Target, a DUF1877 family protein from Bacillales: MGHDISSYNEMGQEIGYIRFTKGDMLAPLFYDLFDANEYYAGVSGTGEVATLPLIQIKKALAAYSKLQAKDFGNKGNQEFLLWQREEMAKFINSCLQTARKEGAVNVFFG

Starting binder, a nanobody numbered sequentially along its chain: QVQLQESGGGLVQAGGSLRLSCAASGRIDDFDAMGWYRQAPGKERELVATILVLGDTVYADSVRGRFTIARDNAKNTVYLQMNSLNPEDTAVYYCNAVYYDARYDTLYDYWGQGTQVTVSS

Structure prediction before any mutation:
């Protein structure tokens, strides 16, 4: 299966999306950034929605900003890894823009 | 107590270039992220580019390949080099810095006053 993670504003509009395929070792890292391990179910998320306040999104950005190349860990396709890193940063930044306006974002961990 | 001061905005013809600067009163290598946002009339403020403390960069799709963000820790300044400008780049550009202080479990979010960029056809 894999992880389909989407974020929503208060009107229910999708503001971001990221996918990790089955066995992607970056998925646990992503959950860890958001302190969202309770929504991690192994091959997928729990299918639940979390409301993440602005402070949590800012902490995720701070944690992401300190990741080194070794934390992404893989010896696989380097271009795919760079793309995935950029997608993580884009997801965090879209959440941040929304949470700055609305105080929080809703995240579905699918 | 950090202050951010933008400069380098102005009027430029389409196809031209500008370089924006953001000088910080605090050390820029203490921030988790610094970057540029822009707001065109009648639109929401949007991310343009951000640079993270360890050097990773993020660009909006609309500016990728044309804009480059860089920092100069010695001058305590973050730059946005904007090339191949078009009228849709017309906006007020704002510098932003984010810092998480784990000692107090506090996150600081600083903004400059903005600098106008106008691209004429």
């Amino acid at each position: 299966m894999g992880h389909d993670i989407s974020s929503y504003n208060e009107m229910g509009q999708e503001i971001g999306y990221i996918r990790f395929t089955k066995g992607d070792m970056l998925a646990p890292l992503f959950y860890d950034l958001f302190d969202a391990n309770e929504y991690y179910a192994g091959v997928s998320g729990t299918g639940e929605v979390a409301t993440l306040p602005l402070i949590q999104i800012k902490k995720a950005l701070a944690a992401y900003s300190k990741l080194q190349a070794k934390d992404f860990g893989n010896k696989g396709n380097q271009e795919f890894l760079l793309w995935q890193r950029e997608e993580m940063a884009k997801f965090i930044n879209s959440c941040l823009q929304t949470a700055r306006k609305e105080g929080a974002v809703n995240v579905f961990f699918g | 107590q950090v202050q951010l001061q933008e400069s380098g905005g102005g009027l430029v013809q389409a196809g031209g270039s500008l370089r924006l600067s953001c000088a910080a009163s605090g050390r820029i290598d203490d921030f988790d992220a610094m970057g540029w946002y822009r707001q065109a009339p009648g639109k929401e403020r949007e991310l343009v580019a951000t640079i993270l403390v360890l050097g990773d960069t993020v660009y909006a799709d609309s500016v990728r390949g044309r804009f480059t963000i860089a920092r100069d820790n010695a001058k305590n300044t973050v730059y946005l080099q904007m090339n191949s400008l078009n009228p849709e780049d017309t906006a007020v550009y704002y510098c932003n810095a984010v810092y998480y202080d784990a000692r107090y479990d506090t996150l600081y979010d600083y903004w400059g006053q903005g600098t106008q960029v106008t691209v004429s056809s």

The site is a largely helical surface rich in positive charge. The target's Lys58, Lys59, Lys66, Arg85, Lys90 and Arg100 pair with binder aspartates, while its Leu61, Ala62 and Tyr64 offer nonpolar contact. The nanobody uses all three CDR loops and part of its framework.

However plausible they look, all structures and binding effects here are computed, not measured. Each candidate carries mutations in the binder and is compared with the baseline, the best design so far. Mutations are carried forward only when a candidate becomes the new baseline.

Any binding penalty from isoleucine in place of Val58 and glutamate in place of Asp109?

Prediction: Yes, a large one. In the baseline, framework-adjacent Val58 of CDR2 rests against target Ala89 and Lys90, and Asp109 of CDR3 forms salt bridges with target Lys58 and Arg100. The candidate cannot be placed reliably on the target. Both side chains grow, so either could upset a close fit.

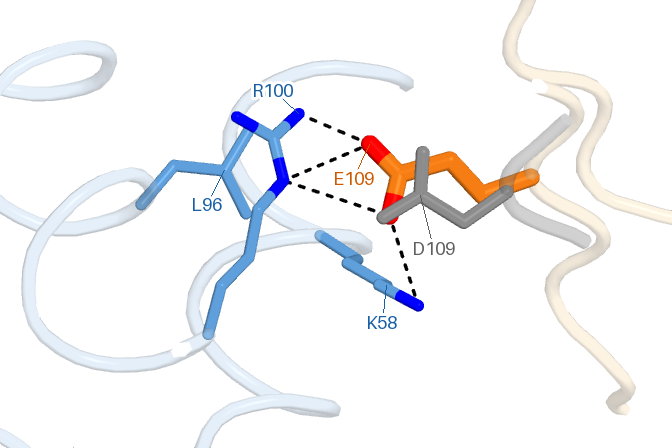
Glutamate in place of Asp109 near target Lys58 and Arg100, with the old side chain gray, the new one orange and target residues blue. The close-ups each come from a single predicted structure, whose polar contacts are dashed; the text follows the consensus of the predictions, so the two can differ.

Tell me whether asparagine in place of Asp109 affects binding.

Prediction: It seems to, and binding weakens sharply. Asparagine keeps the size of aspartate but has no charge for target Lys58 and Arg100. This mutation alone leaves the binding position uncertain, which suggests that the double salt bridge anchors the interface.

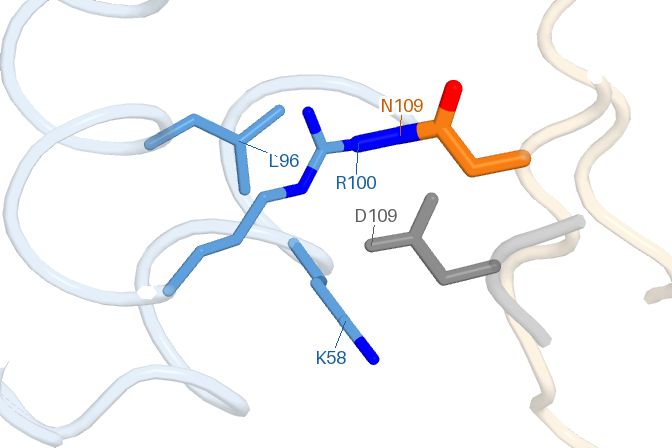
Asparagine in place of Asp109, near target Lys58 and Arg100.

Would you expect glutamate in place of Asp56, arginine in place of Asn96 and phenylalanine in place of Tyr100 to loosen the binder's hold?

Prediction: Yes, it loosens greatly. In the baseline, Asp56 pairs with target Arg85, Asn96 hydrogen-bonds to target Arg100, and Tyr100 lies against target Lys59 and Ala62. No dependable complex emerges. One arginine facing another could repel, but the three mutations cannot be separated.

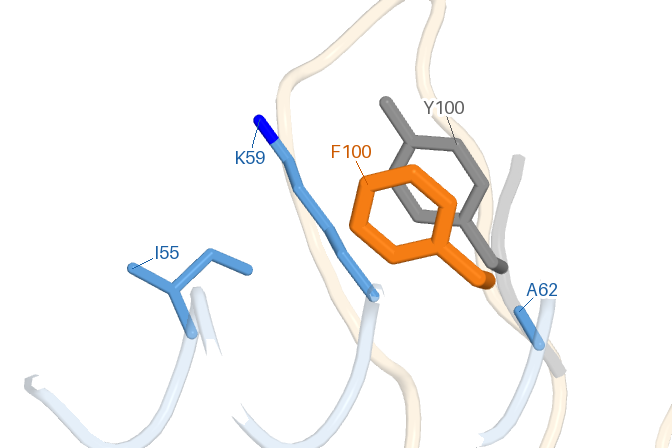
Phenylalanine in place of Tyr100, overlaid on the baseline pose, near target Lys59 and Ala62.

I'm worried glycine in place of Asp32 might wreck binding. Should I be?

Prediction: Yes, binding worsens severely. Asp32 in CDR1 touches target Ala62, hydrogen-bonds to Ser65 and forms a salt bridge with Lys66. Glycine has no side chain to do these jobs, and the model finds no convincing arrangement. This baseline appears to depend on those contacts.

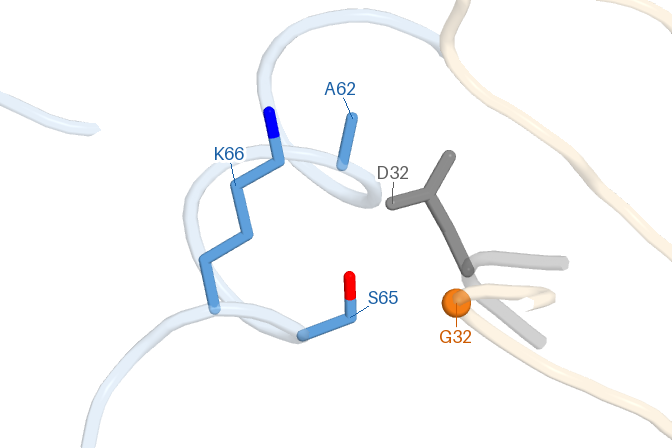
Glycine in place of Asp32, near target Ala62, Ser65 and Lys66.

True or false: isoleucine in place of Val58 and valine in place of Asp105 would cost the binder some binding.

Prediction: True, much is lost. Valine cannot reproduce the salt bridge from Asp105 in CDR3 to target Lys59, and isoleucine adds bulk beside target Ala89 and Lys90. With the complex now uncertain, either could be responsible.

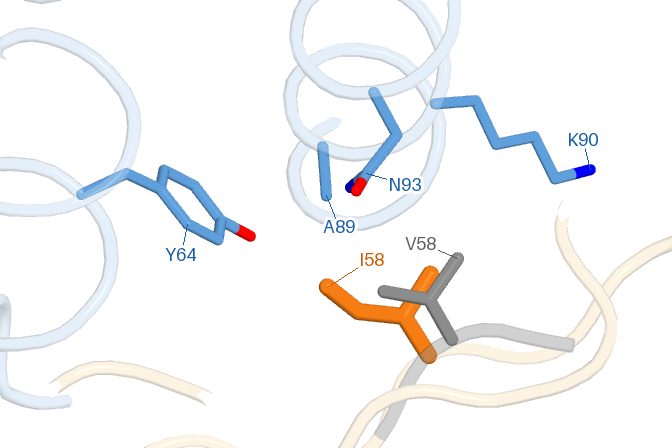
Isoleucine in place of Val58, near target Ala89, Lys90 and Asn93.

Any binding penalty from phenylalanine in place of Tyr100 on its own?

Prediction: Yes, a penalty. The new CDR3 ring meets target Lys59 and Ala62 just as the old one does, so the contacts do not explain the loss. The only chemical difference is the missing hydroxyl.

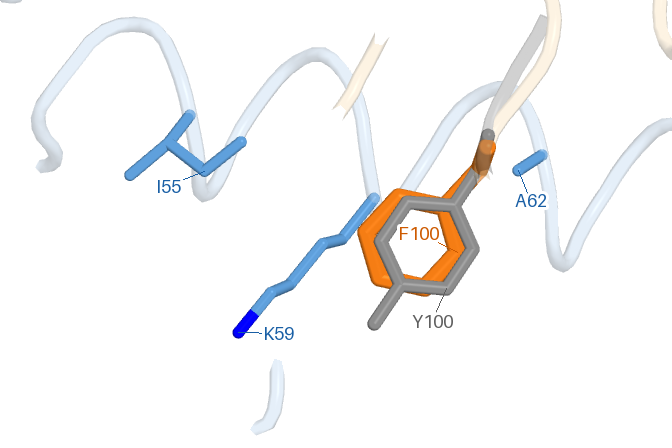
Phenylalanine in place of Tyr100, near target Ile55, Lys59 and Ala62.

Tell me whether isoleucine in place of Leu54 and threonine in place of Asp56 affect binding.

Prediction: They seem to, and binding falls steeply. In the baseline's CDR2, Leu54 leans on target Lys66 and Asp56 pairs with target Arg85. The candidate has no trustworthy placement. Losing the charge may matter, as may putting two side chains that branch near the backbone into one short loop.

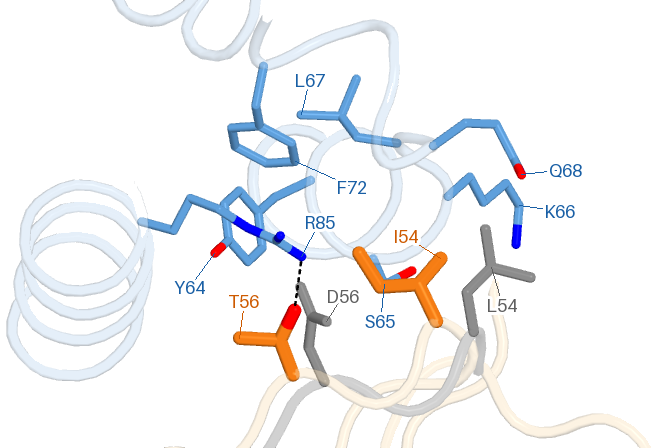
Isoleucine in place of Leu54 and threonine in place of Asp56, near target Lys66 and Arg85.

Would you expect valine in place of Leu52 and leucine in place of Val98 to loosen the hold?

Prediction: No, they tighten it. The smaller Val52 in CDR2 keeps its contact with target Tyr64 and Ser65. The longer Leu98 in CDR3 still meets target Leu61 and now reaches Lys58. Elsewhere, binder Asp56 settles against target Tyr64, while framework Tyr37 loses touch with target Gln97. Redistributing nonpolar bulk may seat the binder better, though neither mutation is tested alone. This candidate becomes the baseline.

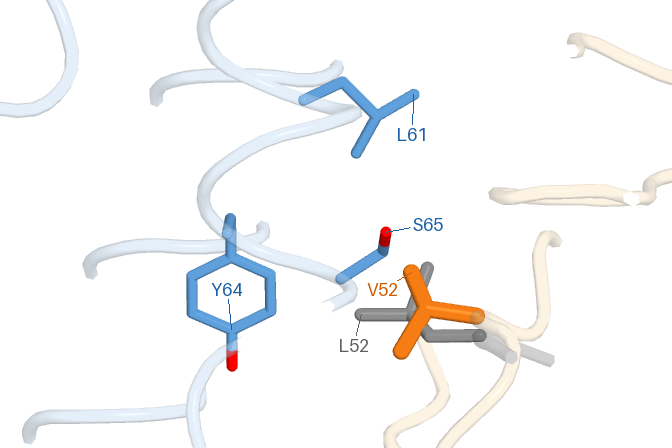
Valine in place of Leu52, near target Leu61, Tyr64 and Ser65.

I'm worried about proline in place of Val52, leucine in place of Val58 and tyrosine in place of Asp109. Should I be?

Prediction: Yes, binding is far poorer, and its geometry is unresolved. Proline constrains the backbone beside target Tyr64 and Ser65, and leucine changes the shape facing target Ala89 and Lys90. Tyrosine removes the charge serving target Lys58 and Arg100, a loss that already looks costly on its own.

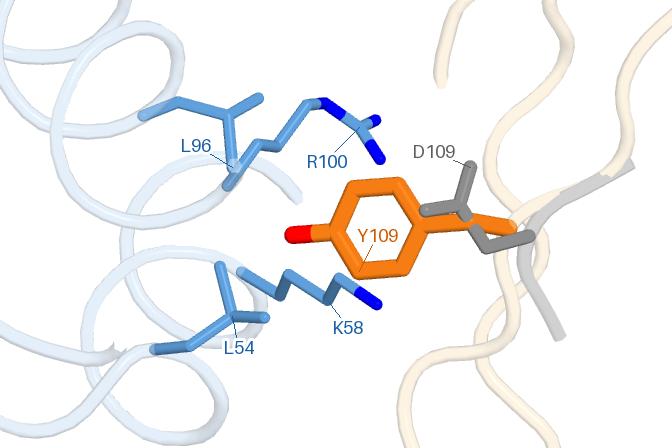
Tyrosine in place of Asp109, overlaid on the baseline pose, near target Lys58 and Arg100.

True or false: isoleucine in place of Leu54, leucine in place of Asp56 and serine in place of Asp105 would cost some binding.

Prediction: True, binding drops. Leu54 sits against target Lys66 and Gln68, whereas isoleucine only grazes Ser65, Leu67 and Arg85. Leu56 stays against target Tyr64 and Arg85 but gives up aspartate's hydrogen bond and salt bridge to them. Ser105 loses target Lys59, and framework Leu47 loses its backbone hydrogen bond to target Gln97. Nonpolar contact apparently cannot make up for these combined losses.

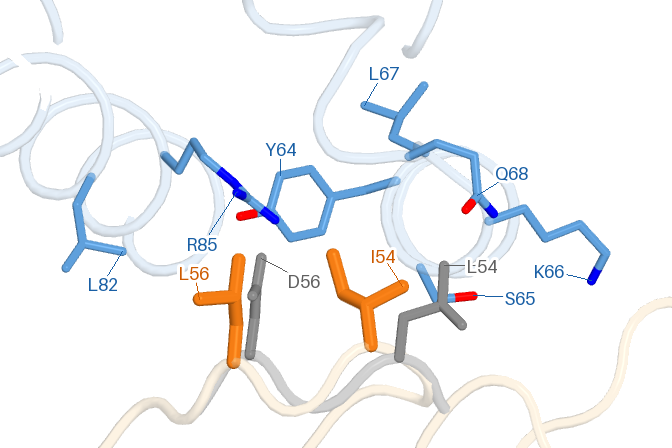
Leucine in place of Asp56 and isoleucine in place of Leu54, near target Tyr64, Lys66 and Arg85.

Any binding penalty from isoleucine in place of Leu98, leucine in place of Asp105 and asparagine in place of Asp109?

Prediction: Yes, a heavy one, and no clear binding position remains. CDR3 gives up the charges that meet target Lys58, Lys59 and Arg100. Asn109 is damaging by itself in the starting design, so this says little about how isoleucine suits target Lys58 and Leu61.

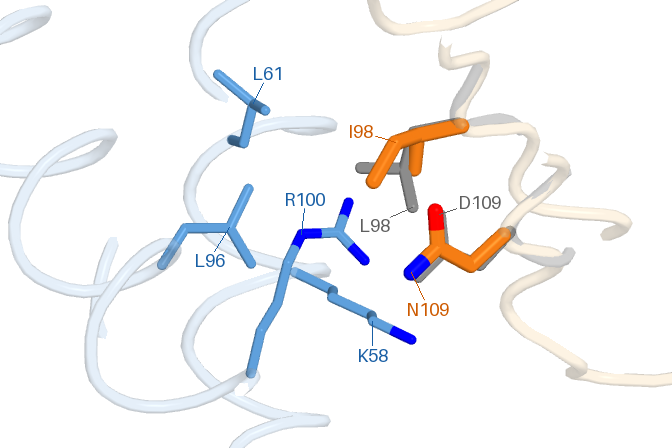
Isoleucine in place of Leu98 and asparagine in place of Asp109, overlaid on the baseline pose, near target Lys58, Leu61 and Arg100.

Tell me whether tyrosine in place of Asp30, tyrosine in place of Leu54 and aspartate in place of Tyr99 affect binding.

Prediction: They seem to, and binding improves. Tyr54 keeps leucine's contacts with target Lys66 and Gln68 and adds a hydrogen bond to Gln68. Binder positions 30 and 99 make no lasting target contact before or after. Binder Val58 gains target Asn93 and the Tyr100 backbone bonds to target Lys66, although Leu98 leaves target Leu61. A ring with a polar tip plausibly suits the target's loop, but the credit belongs to the trio. This candidate becomes the baseline.

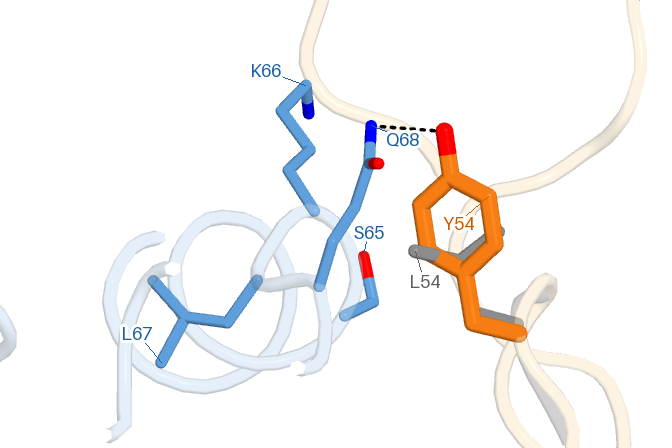
Tyrosine in place of Leu54, near target Lys66, Leu67 and Gln68.

Would you expect arginine in place of Asn96, tyrosine in place of Leu98 and lysine in place of Leu107 to loosen the hold?

Prediction: Yes, drastically. In the baseline, Asn96 bonds to target Arg100 and both leucines flank target Lys58. The candidate cannot be positioned with any assurance. Two new positive charges probably suit this positive patch poorly, and the larger ring may crowd it.

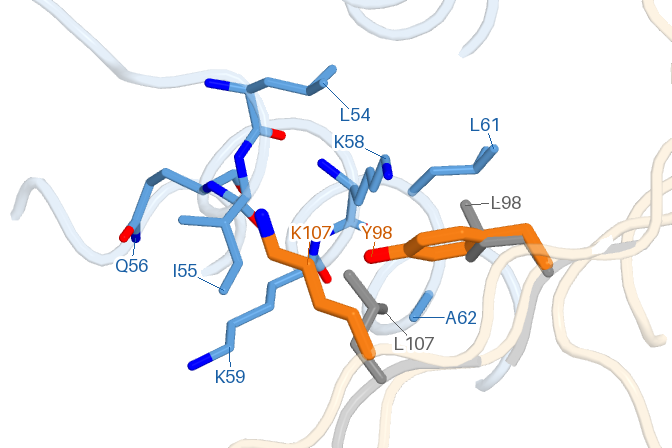
Tyrosine in place of Leu98 and lysine in place of Leu107, overlaid on the baseline pose, near target Ile55, Lys58 and Leu61.

I'm worried valine in place of Ala33, isoleucine in place of Val58 and leucine in place of Asn96 might wreck binding. Should I be?

Prediction: Yes, binding suffers badly. Ala33 in CDR1 meets target Leu61, and Val58 meets target Ala89, Lys90 and Asn93, so added bulk may not fit. Leucine also cannot make the side-chain hydrogen bond of Asn96 to target Arg100. No reliable structure is available to tell these causes apart.

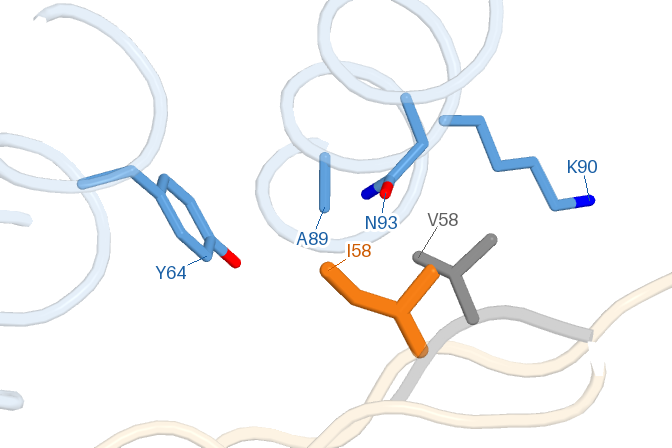
Isoleucine in place of Val58, near target Tyr64, Ala89, Lys90 and Asn93.

True or false: aspartate in place of Tyr54 and glutamate in place of Asp56 would cost some binding.

Prediction: True, a great deal, and the complex becomes doubtful. Aspartate removes the ring lying against target Lys66 and Gln68. Glutamate keeps its charge but may overreach target Tyr64 and Arg85. Extra negative charge alone does not seem enough, even on this positive surface.

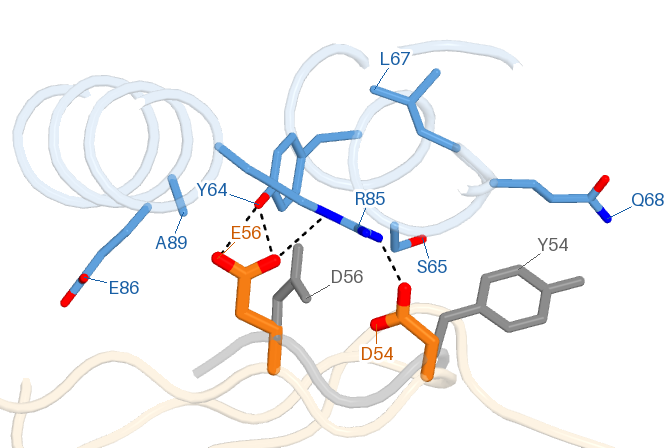
Glutamate in place of Asp56 and aspartate in place of Tyr54, near target Tyr64, Gln68 and Arg85.

Any binding penalty from arginine in place of Val58 and asparagine in place of Asp105?

Prediction: Yes, a severe one, with no settled placement. Arginine brings a long, positive side chain to the spot valine occupies beside target Lys90, and asparagine removes the charge paired with target Lys59. Either could contribute.

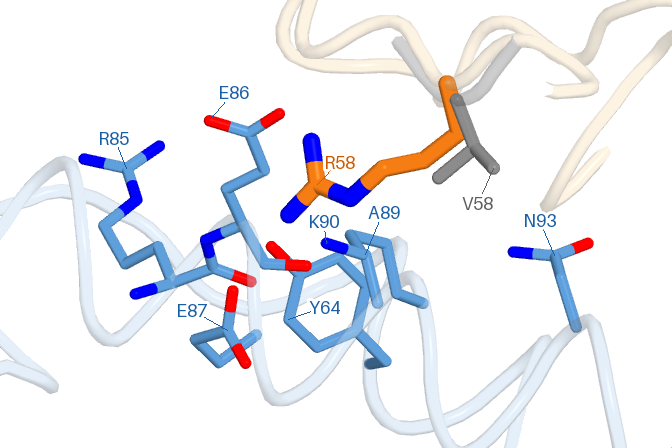
Arginine in place of Val58, overlaid on the baseline pose, near target Ala89, Lys90 and Asn93.

Tell me whether phenylalanine in place of Tyr100 and glutamate in place of Asp109 affect binding.

Prediction: They seem to, and binding weakens greatly. Phe100 keeps its contacts with target Lys59 and Lys66 and adds Ala62, while Glu109 retains both salt bridges. However, hydrogen bonds vanish between binder Leu47 and target Gln97, and between binder Asn96 and target Arg100. The longer acid may displace its neighbors, though Phe100 also carries a cost by itself in the starting design.

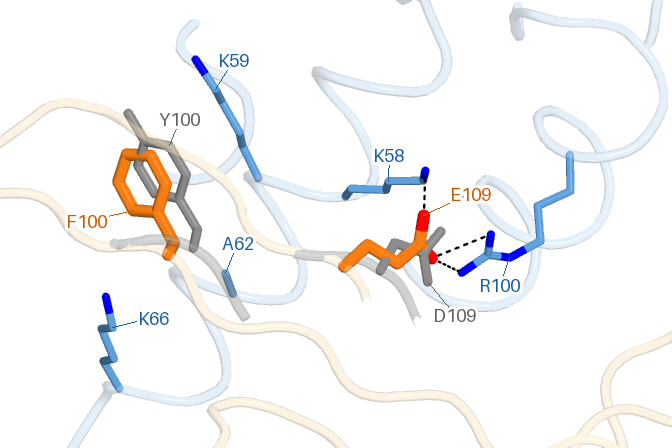
Phenylalanine in place of Tyr100 and glutamate in place of Asp109, near target Lys58, Lys59 and Arg100.

Would you expect glycine in place of Asp32 to loosen the hold of the current baseline?

Prediction: No, it tightens it. Gly32 only brushes target Ser65 and Lys66, giving up aspartate's hydrogen bond and salt bridge. Binder Asp99 now forms the salt bridge with target Lys66, while the Tyr100 backbone releases that residue. The starting design, where this mutation is so harmful, has no Asp99. A substitute partner for the lysine may therefore explain the reversal, although other positions differ too. This candidate becomes the baseline.

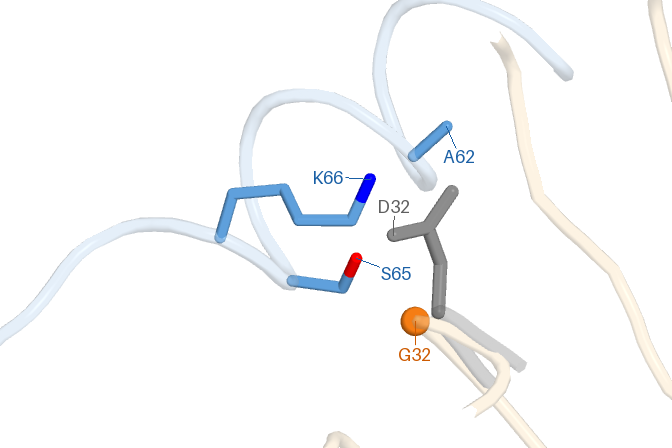
Glycine in place of Asp32, near target Ala62, Ser65 and Lys66.

I'm worried isoleucine in place of Leu107 might wreck binding. Should I be?

Prediction: No, it seems to leave binding about the same. Isoleucine keeps the CDR3 contact with target Lys58 and adds Ile55, with no clear benefit. Either nonpolar shape appears to fit, and the baseline keeps leucine.

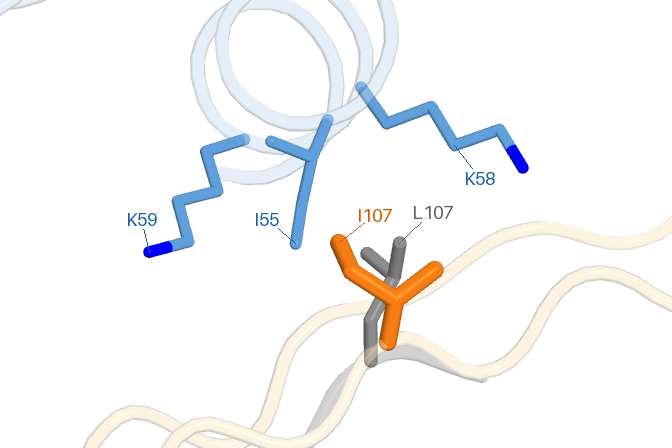
Isoleucine in place of Leu107, near target Ile55, Lys58 and Lys59.

The best design overall carries Tyr30, Gly32, Val52, Tyr54, Leu98 and Asp99. It has a confidently modelled interface and is predicted to bind far better than the starting nanobody.

Final sequence: QVQLQESGGGLVQAGGSLRLSCAASGRIDYFGAMGWYRQAPGKERELVATIVVYGDTVYADSVRGRFTIARDNAKNTVYLQMNSLNPEDTAVYYCNALDYDARYDTLYDYWGQGTQVTVSS

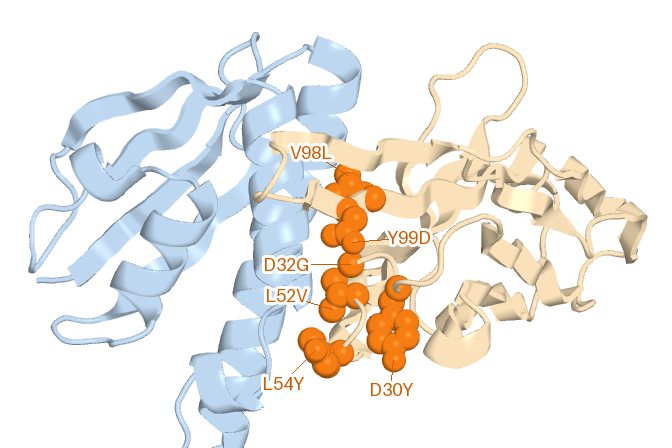
The whole final complex, with the target pale blue, the binder pale orange and side chains that differ from the start as orange spheres.

The predictions favor short acidic side chains placed precisely against this target's positive charges. Binder Asp109, spanning target Lys58 and Arg100, has the clearest support. Asp56 serves target Arg85 and Tyr64, and Asp105 serves target Lys59, though both are changed only in combinations. Target Lys66 seems to need an acidic partner, supplied by Asp99 when the binder has glycine at 32.

Around these charges, the predictions favor compact binder residues: Ala33 against target Leu61, Val52 against Tyr64 and Ser65, and Val58 against Ala89, Lys90 and Asn93. Binder Leu98 and a leucine or isoleucine at 107 flank target Lys58, while tyrosines at 54 and 100 cover target Lys66 to Gln68 and Lys59, respectively. Binder Asn96 and framework Tyr37 and Trp111 surround target Arg100, and framework Glu44 and Leu47 engage target Lys101 and Gln97.

The predictions argue against neutralizing Asp109, removing the hydroxyl of Tyr100, or leaving target Lys66 without an acid. With less certainty, because these mutations come in groups, they also disfavor lengthening the interface aspartates, enlarging Val58, replacing Asn96 and adding positive charge to the binding face.